# Side-chain edits in a nanobody designed against an HTH domain-containing protein

The target was an HTH domain-containing protein from Cyanobium usitatum.

Target sequence: MDFRKLCSALRLLETQGGDARIADAQIIALLMERGPQTYEQLCSHLALSNSAVSRTVQRLSAINRKGKPGFGLVAVERDPREGRRYLALLSQRGRVFLDGIEAS

Starting nanobody, numbered sequentially along the chain: DVQLVESGGGLVHPGGSLRLSCAASGRSLSGYTMGWFRQAPGKDREFVAAIFGSSGTTYYADSVQGRFTISRDNDKNSVYLQMNSLKPEDTAVYYCAAWPPVDTRTGFGGETYWGRGTQVTVSS

All structures, and every gain, loss or lack of change described here, were computed rather than measured.

## T33→L/S55→T/G56→E

In the binder's CDR1, T33 hydrogen-bonded to target E77. In CDR2, S55 lay against target S91 and bonded through its backbone to R95, which G56 only grazed. The mutant was predicted to bind far worse than the starting design, and no reliable pose emerged. Leucine cannot donate a side-chain hydrogen bond to E77, although any of the edits could have been responsible.

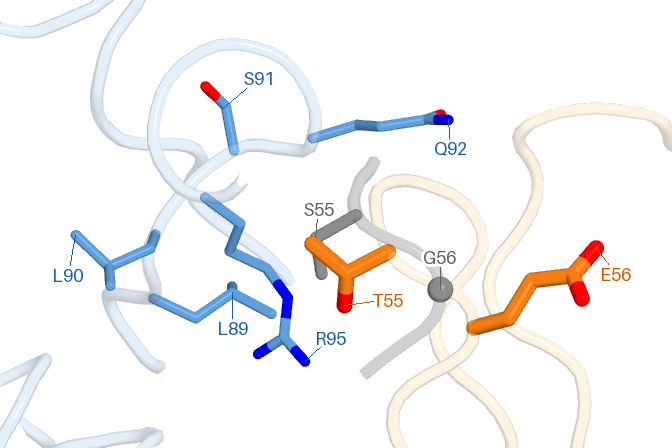
S55→T/G56→E near target S91, Q92 and R95, with old side chains in gray, new ones in orange and target residues in blue. In every panel, a dashed line is a polar contact in that particular model; only those that persist from model to model count as bonds in the text.

## T104→N/F108→K

In CDR3, T104 hydrogen-bonded to target Q58 and touched V76, while F108 had no lasting contact. This pair was expected to help, and the mutant became the best design so far. N104 lay against target I63 and bonded to its backbone, and K108 brushed Y86. The amide's reach toward the I63 loop may have mattered, as may the loss of an unengaged aromatic ring.

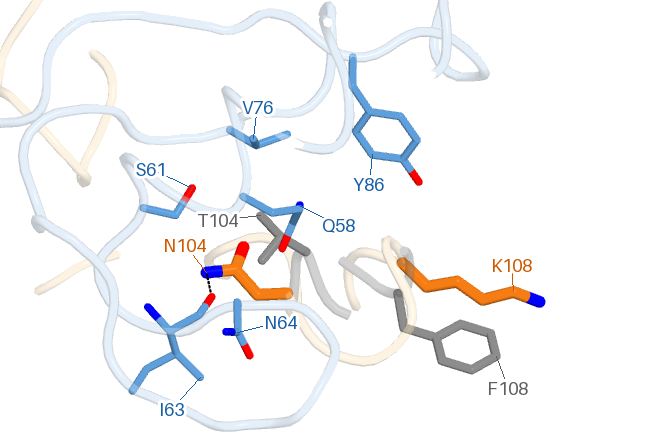
T104→N/F108→K beside target Q58, I63, V76 and Y86.

## Y59→H/G107→Q

Y59 of CDR2 rested on target P36, P80 and L87, and the backbone of G107 in CDR3 bonded to target Y86. By the model, the mutant was much less likely to bind and was not kept. Q107 preserved the backbone bond, but H59 merely skimmed P80 and R81. A smaller, more polar ring probably covered this nonpolar patch poorly.

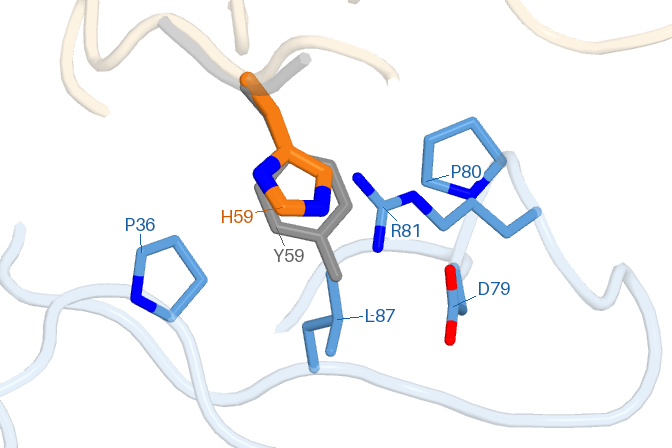
Y59→H beside target P36, P80, R81 and L87.

## F52→L/S54→N

In CDR2, F52 packed against target E77, P80, L87 and L89. S54 bonded to E77 through both side chain and backbone, and its backbone also paired with that of target Q92. The edits were predicted to destabilize the complex severely and were dropped. No dependable pose was found, so lost aromatic packing and disturbed hydrogen bonding both remained possible causes.

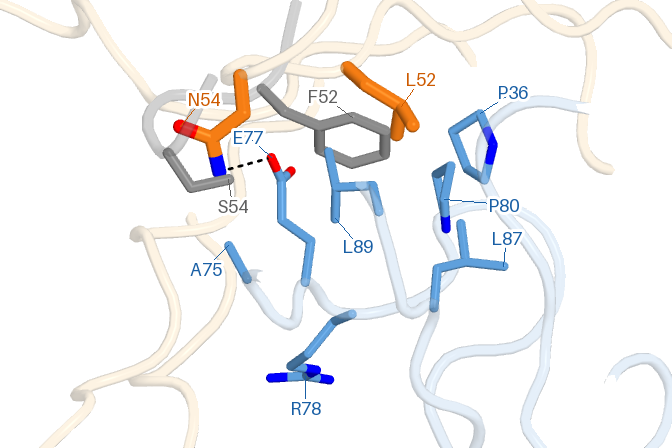
F52→L/S54→N near target E77, P80, L87 and L89.

## S55→N/Y59→F/D103→E

S55 touched target S91 and bonded to R95, Y59 covered the target patch around P80, and D103 in CDR3 had no steady partner. The mutant was expected to be a far weaker binder and was set aside. The model could not place it with confidence, leaving no contacts to explain the loss.

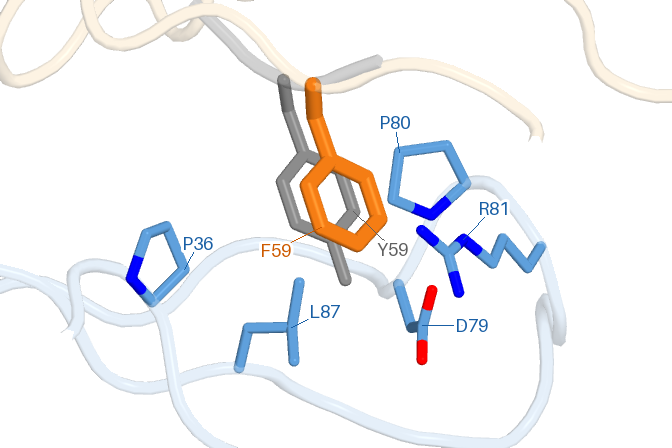
Y59→F near target P36, P80 and L87.

## S54→T/G107→L

S54 bonded to target E77 and Q92, and G107 to target Y86. This mutant was predicted to bind worse than the best design so far. L107 kept its bond and added packing on Y86, while N104 gained contacts with target S61 and V76. T54, however, lost the backbone bond to E77, suggesting that even an added methyl group disturbed the fit there.

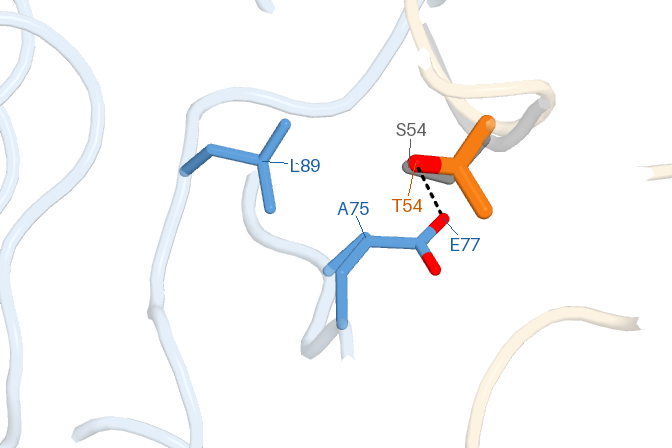
S54→T beside target A75, E77 and L89.

## G107→V/G109→D

G107 made its backbone bond to target Y86, which G109, also in CDR3, scarcely reached. Predicted binding was essentially unchanged, and the glycines were retained. V107 traded the bond for packing on Y86, and D109 only brushed target R78, G83 and Y86. This stretch seemed to tolerate side chains without profiting from them.

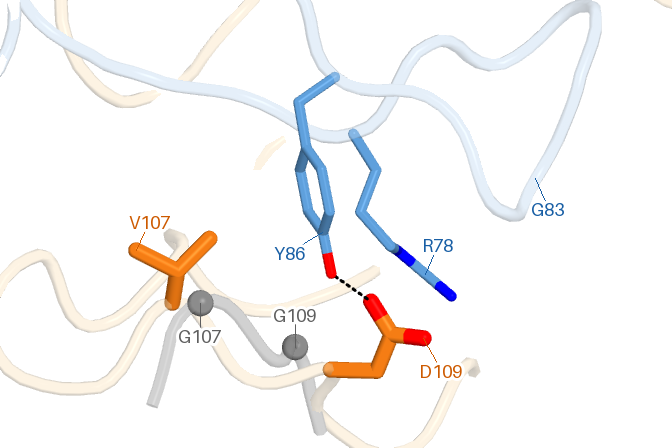
G107→V/G109→D near target R78, G83 and Y86.

## Y59→F/P101→S/D103→E

Y59 lay on target P36, P80 and L87, whereas P101 and D103 in CDR3 lacked stable contacts. Together the edits were predicted to stabilize the complex, and all were carried forward.

F59 kept the tyrosine's contacts and added target R81, S101 hydrogen-bonded to E77, and E103 touched A75. Binder S55 also met target Q92. These gains apparently outweighed the loss of the bond from G107 to Y86, and of a backbone bond and a salt bridge from binder Y60 and D62, respectively, to R81. Since Y59→F/D103→E had fared badly alongside S55→N, the difference presumably lay in keeping S55, gaining S101, or both.

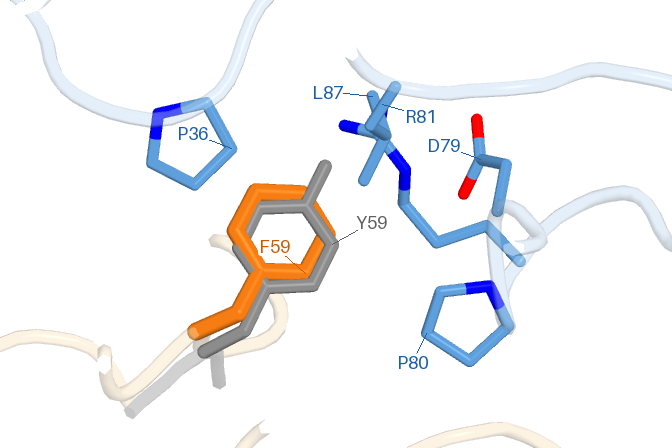
Y59→F beside target P36, P80, R81 and L87.

## S54→F/T57→W

S54 was bonded to target E77, while T57 of CDR2 touched target P36 and L89 and hydrogen-bonded to R95. The two aromatic replacements were expected to hurt and were not adopted. F54 lay against Q92, W57 against G35 and P36, and binder S55 lost its packing on S91 and Q92. The added bulk probably failed to repay the lost hydrogen bonds.

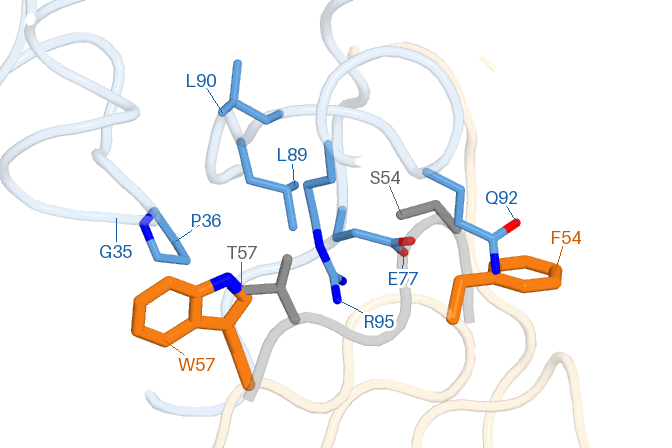
S54→F/T57→W near target G35, P36, E77, Q92 and R95.

## S55→N

In the best design so far, S55 bonded to the backbone of target L90 and packed against S91 and Q92. The mutant was less likely to bind, by the model, so serine stayed. N55 made the same contacts, which therefore did not explain the decline.

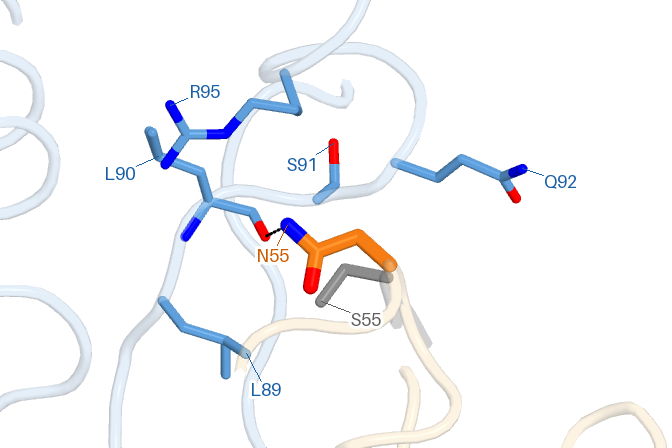
S55→N beside target L90, S91 and Q92.

## S54→K

S54 sat against target E77, bonding to it through hydroxyl and backbone. The lysine mutant was predicted to bind far worse, lacked a credible pose and was discarded. Although a positive charge might seem suited to glutamate, the long side chain probably could not reproduce serine's close-range geometry.

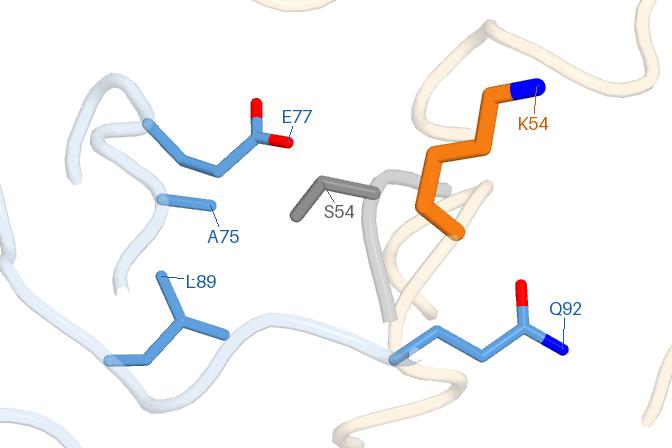
S54→K near target E77, L89 and Q92.

## F52→L/S55→W

F52 spanned target E77, P80, L87 and L89, and S55 adjoined target L90, S91 and Q92. The mutant was expected to be a much weaker binder and was not retained. L52 reached only E77 and P80, W55 lay on R95 instead, and binder T57 lost L89. Withdrawal from the target's leucines was a plausible cause, as was the bulk at position 55.

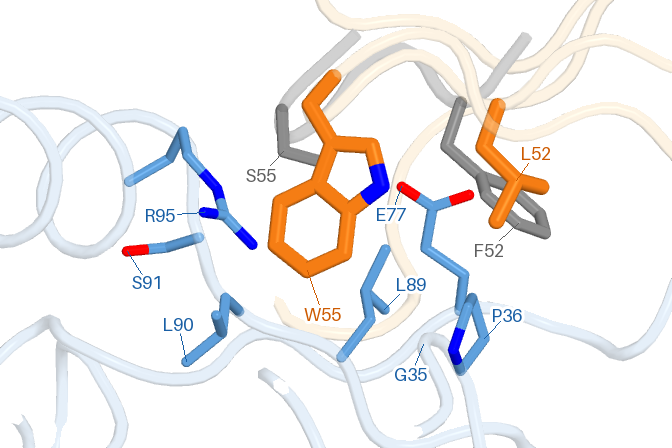
F52→L/S55→W near target E77, L89, S91 and R95.

## F52→V

This edit alone replaced the ring lying across target E77, P80, L87 and L89. It was predicted to destabilize the complex greatly, and F52 was kept. No trustworthy pose resulted, but valine was presumably too short to bridge that surface, consistent with both leucine mutants.

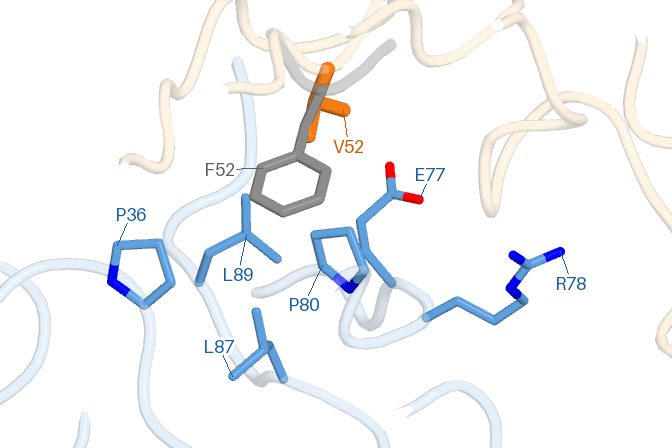
F52→V laid onto the earlier design's pose, near target E77, P80, L87 and L89.

## N104→V

In the best design so far, N104 no longer held any steady contact with the target. The valine mutant was predicted to bind better and took its place. V104 packed against target Q58, S61 and V76. Nearby, binder V102 formed a backbone-to-backbone bond with V76, R105 met target R65, and G107 regained its bond to Y86, although S55 lost Q92 and T57 lost L89. A compact nonpolar side chain seemed to seat CDR3 better than the unpartnered amide had.

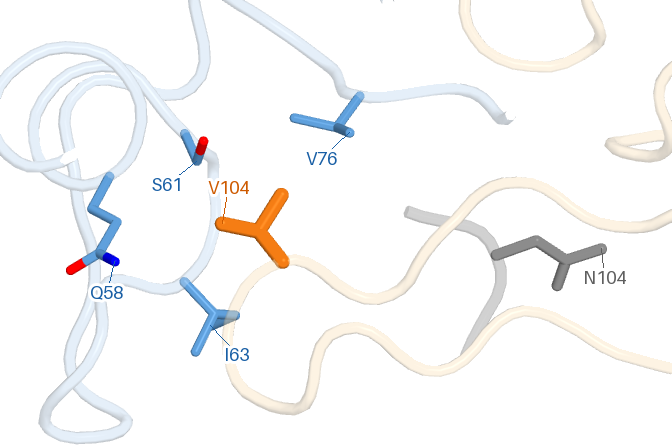
N104→V beside target Q58, S61 and V76, with the old binder laid onto the new pose.

## F52→Y/T57→R

F52 still covered target E77, P80, L87 and L89, while T57 touched only target P36. The pair was expected to hurt considerably and was left behind. R57 stayed on P36, and Y52 bonded to the backbone of target R78 but lost L87. Binder S54 lost its backbone bond to E77, F59 lost P36, and V102 lost R78. The new hydroxyl may have shifted the ring and its neighbours, though the arginine's share could not be separated.

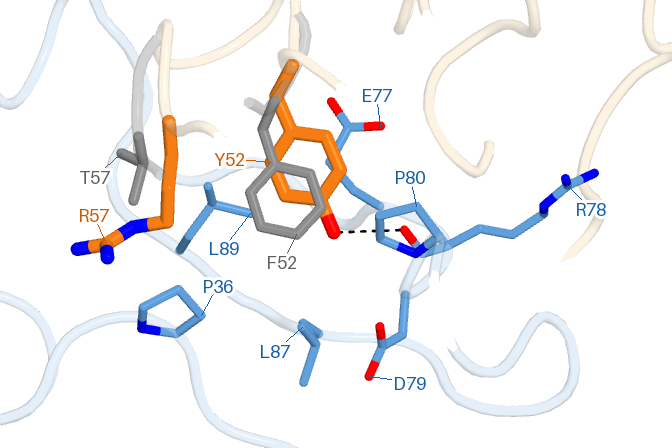
F52→Y/T57→R near target P36, E77, R78, P80 and L87.

## S55→N with V104 present

In this background, S55 packed only against target S91. The asparagine mutant was again expected to be a weaker binder, and serine remained. N55 touched target L89, S91, Q92 and R95 and bonded to the L90 backbone, while binder F59 lost P36. The larger residue may have displaced CDR2, but the contacts offered no explanation common to both S55→N single mutants.

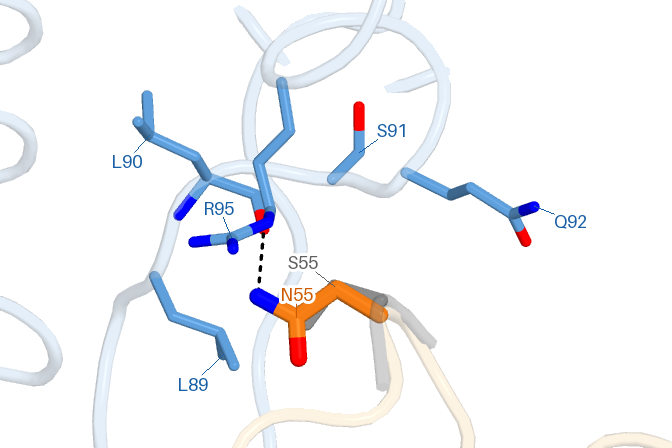
S55→N beside target L89, L90, S91, Q92 and R95.

## S101→P

S101 hydrogen-bonded to target E77, and this edit restored the starting proline. By the model, the mutant was far less likely to bind, so it was not kept. P101 only grazed target V76 and E77, and binder S54 lost its backbone bond to E77. Proline has no hydrogen-bond donor and constrains the loop, either of which could have loosened this polar cluster. The reversal supported a real contribution from the earlier P101→S edit within the model.

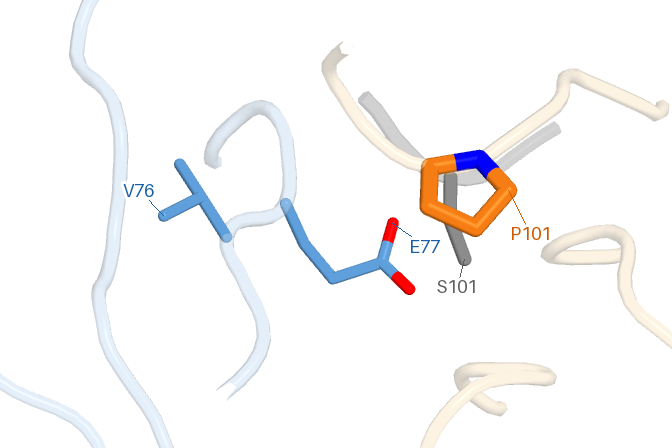
S101→P beside target V76 and E77.

## The final design and what the target favors

The best design overall carried Y59→F/P101→S/D103→E/T104→V/F108→K. It was predicted to bind far better than the starting nanobody, although its modelled interface was only moderately confident.

Final sequence: DVQLVESGGGLVHPGGSLRLSCAASGRSLSGYTMGWFRQAPGKDREFVAAIFGSSGTTFYADSVQGRFTISRDNDKNSVYLQMNSLKPEDTAVYYCAAWPSVEVRTGKGGETYWGRGTQVTVSS

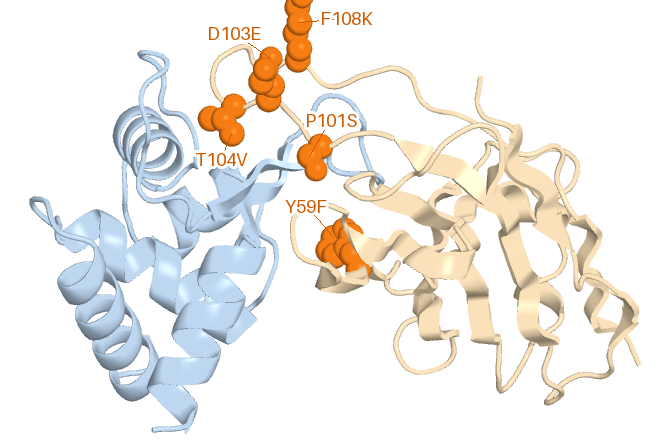
The final complex, with the target in pale blue, the binder in pale orange and side chains that differ from the start as orange spheres.

The predictions favored short hydroxyl-bearing side chains around target E77, supplied by binder T33, S54 and S101. They also favored aromatic cover over the target's P36, P80, L87 and L89, with phenylalanine at binder position 52 and phenylalanine or tyrosine at 59. Framework F47 and CDR3 W99 added packing around P80, though neither was edited.

In CDR3, the model favored valine at 104 against target Q58, S61 and V76, with V102 lying along V76 to R78. Binder G107 and T112 bonded to target Y86 and R78, respectively. E103 and K108 arrived with other edits and had no steady final contacts, so their individual value remained unknown.

The predictions argued against shrinking F52, enlarging S54 or S55, and placing proline at 101. Tyrosine at 52, histidine at 59 and bulky residues at 57 also fared poorly, though only in combination with other edits. Overall, preserving the close bonds to E77 and the neighbouring aromatic packing appeared to matter more for predicted binding than adding contacts with larger side chains.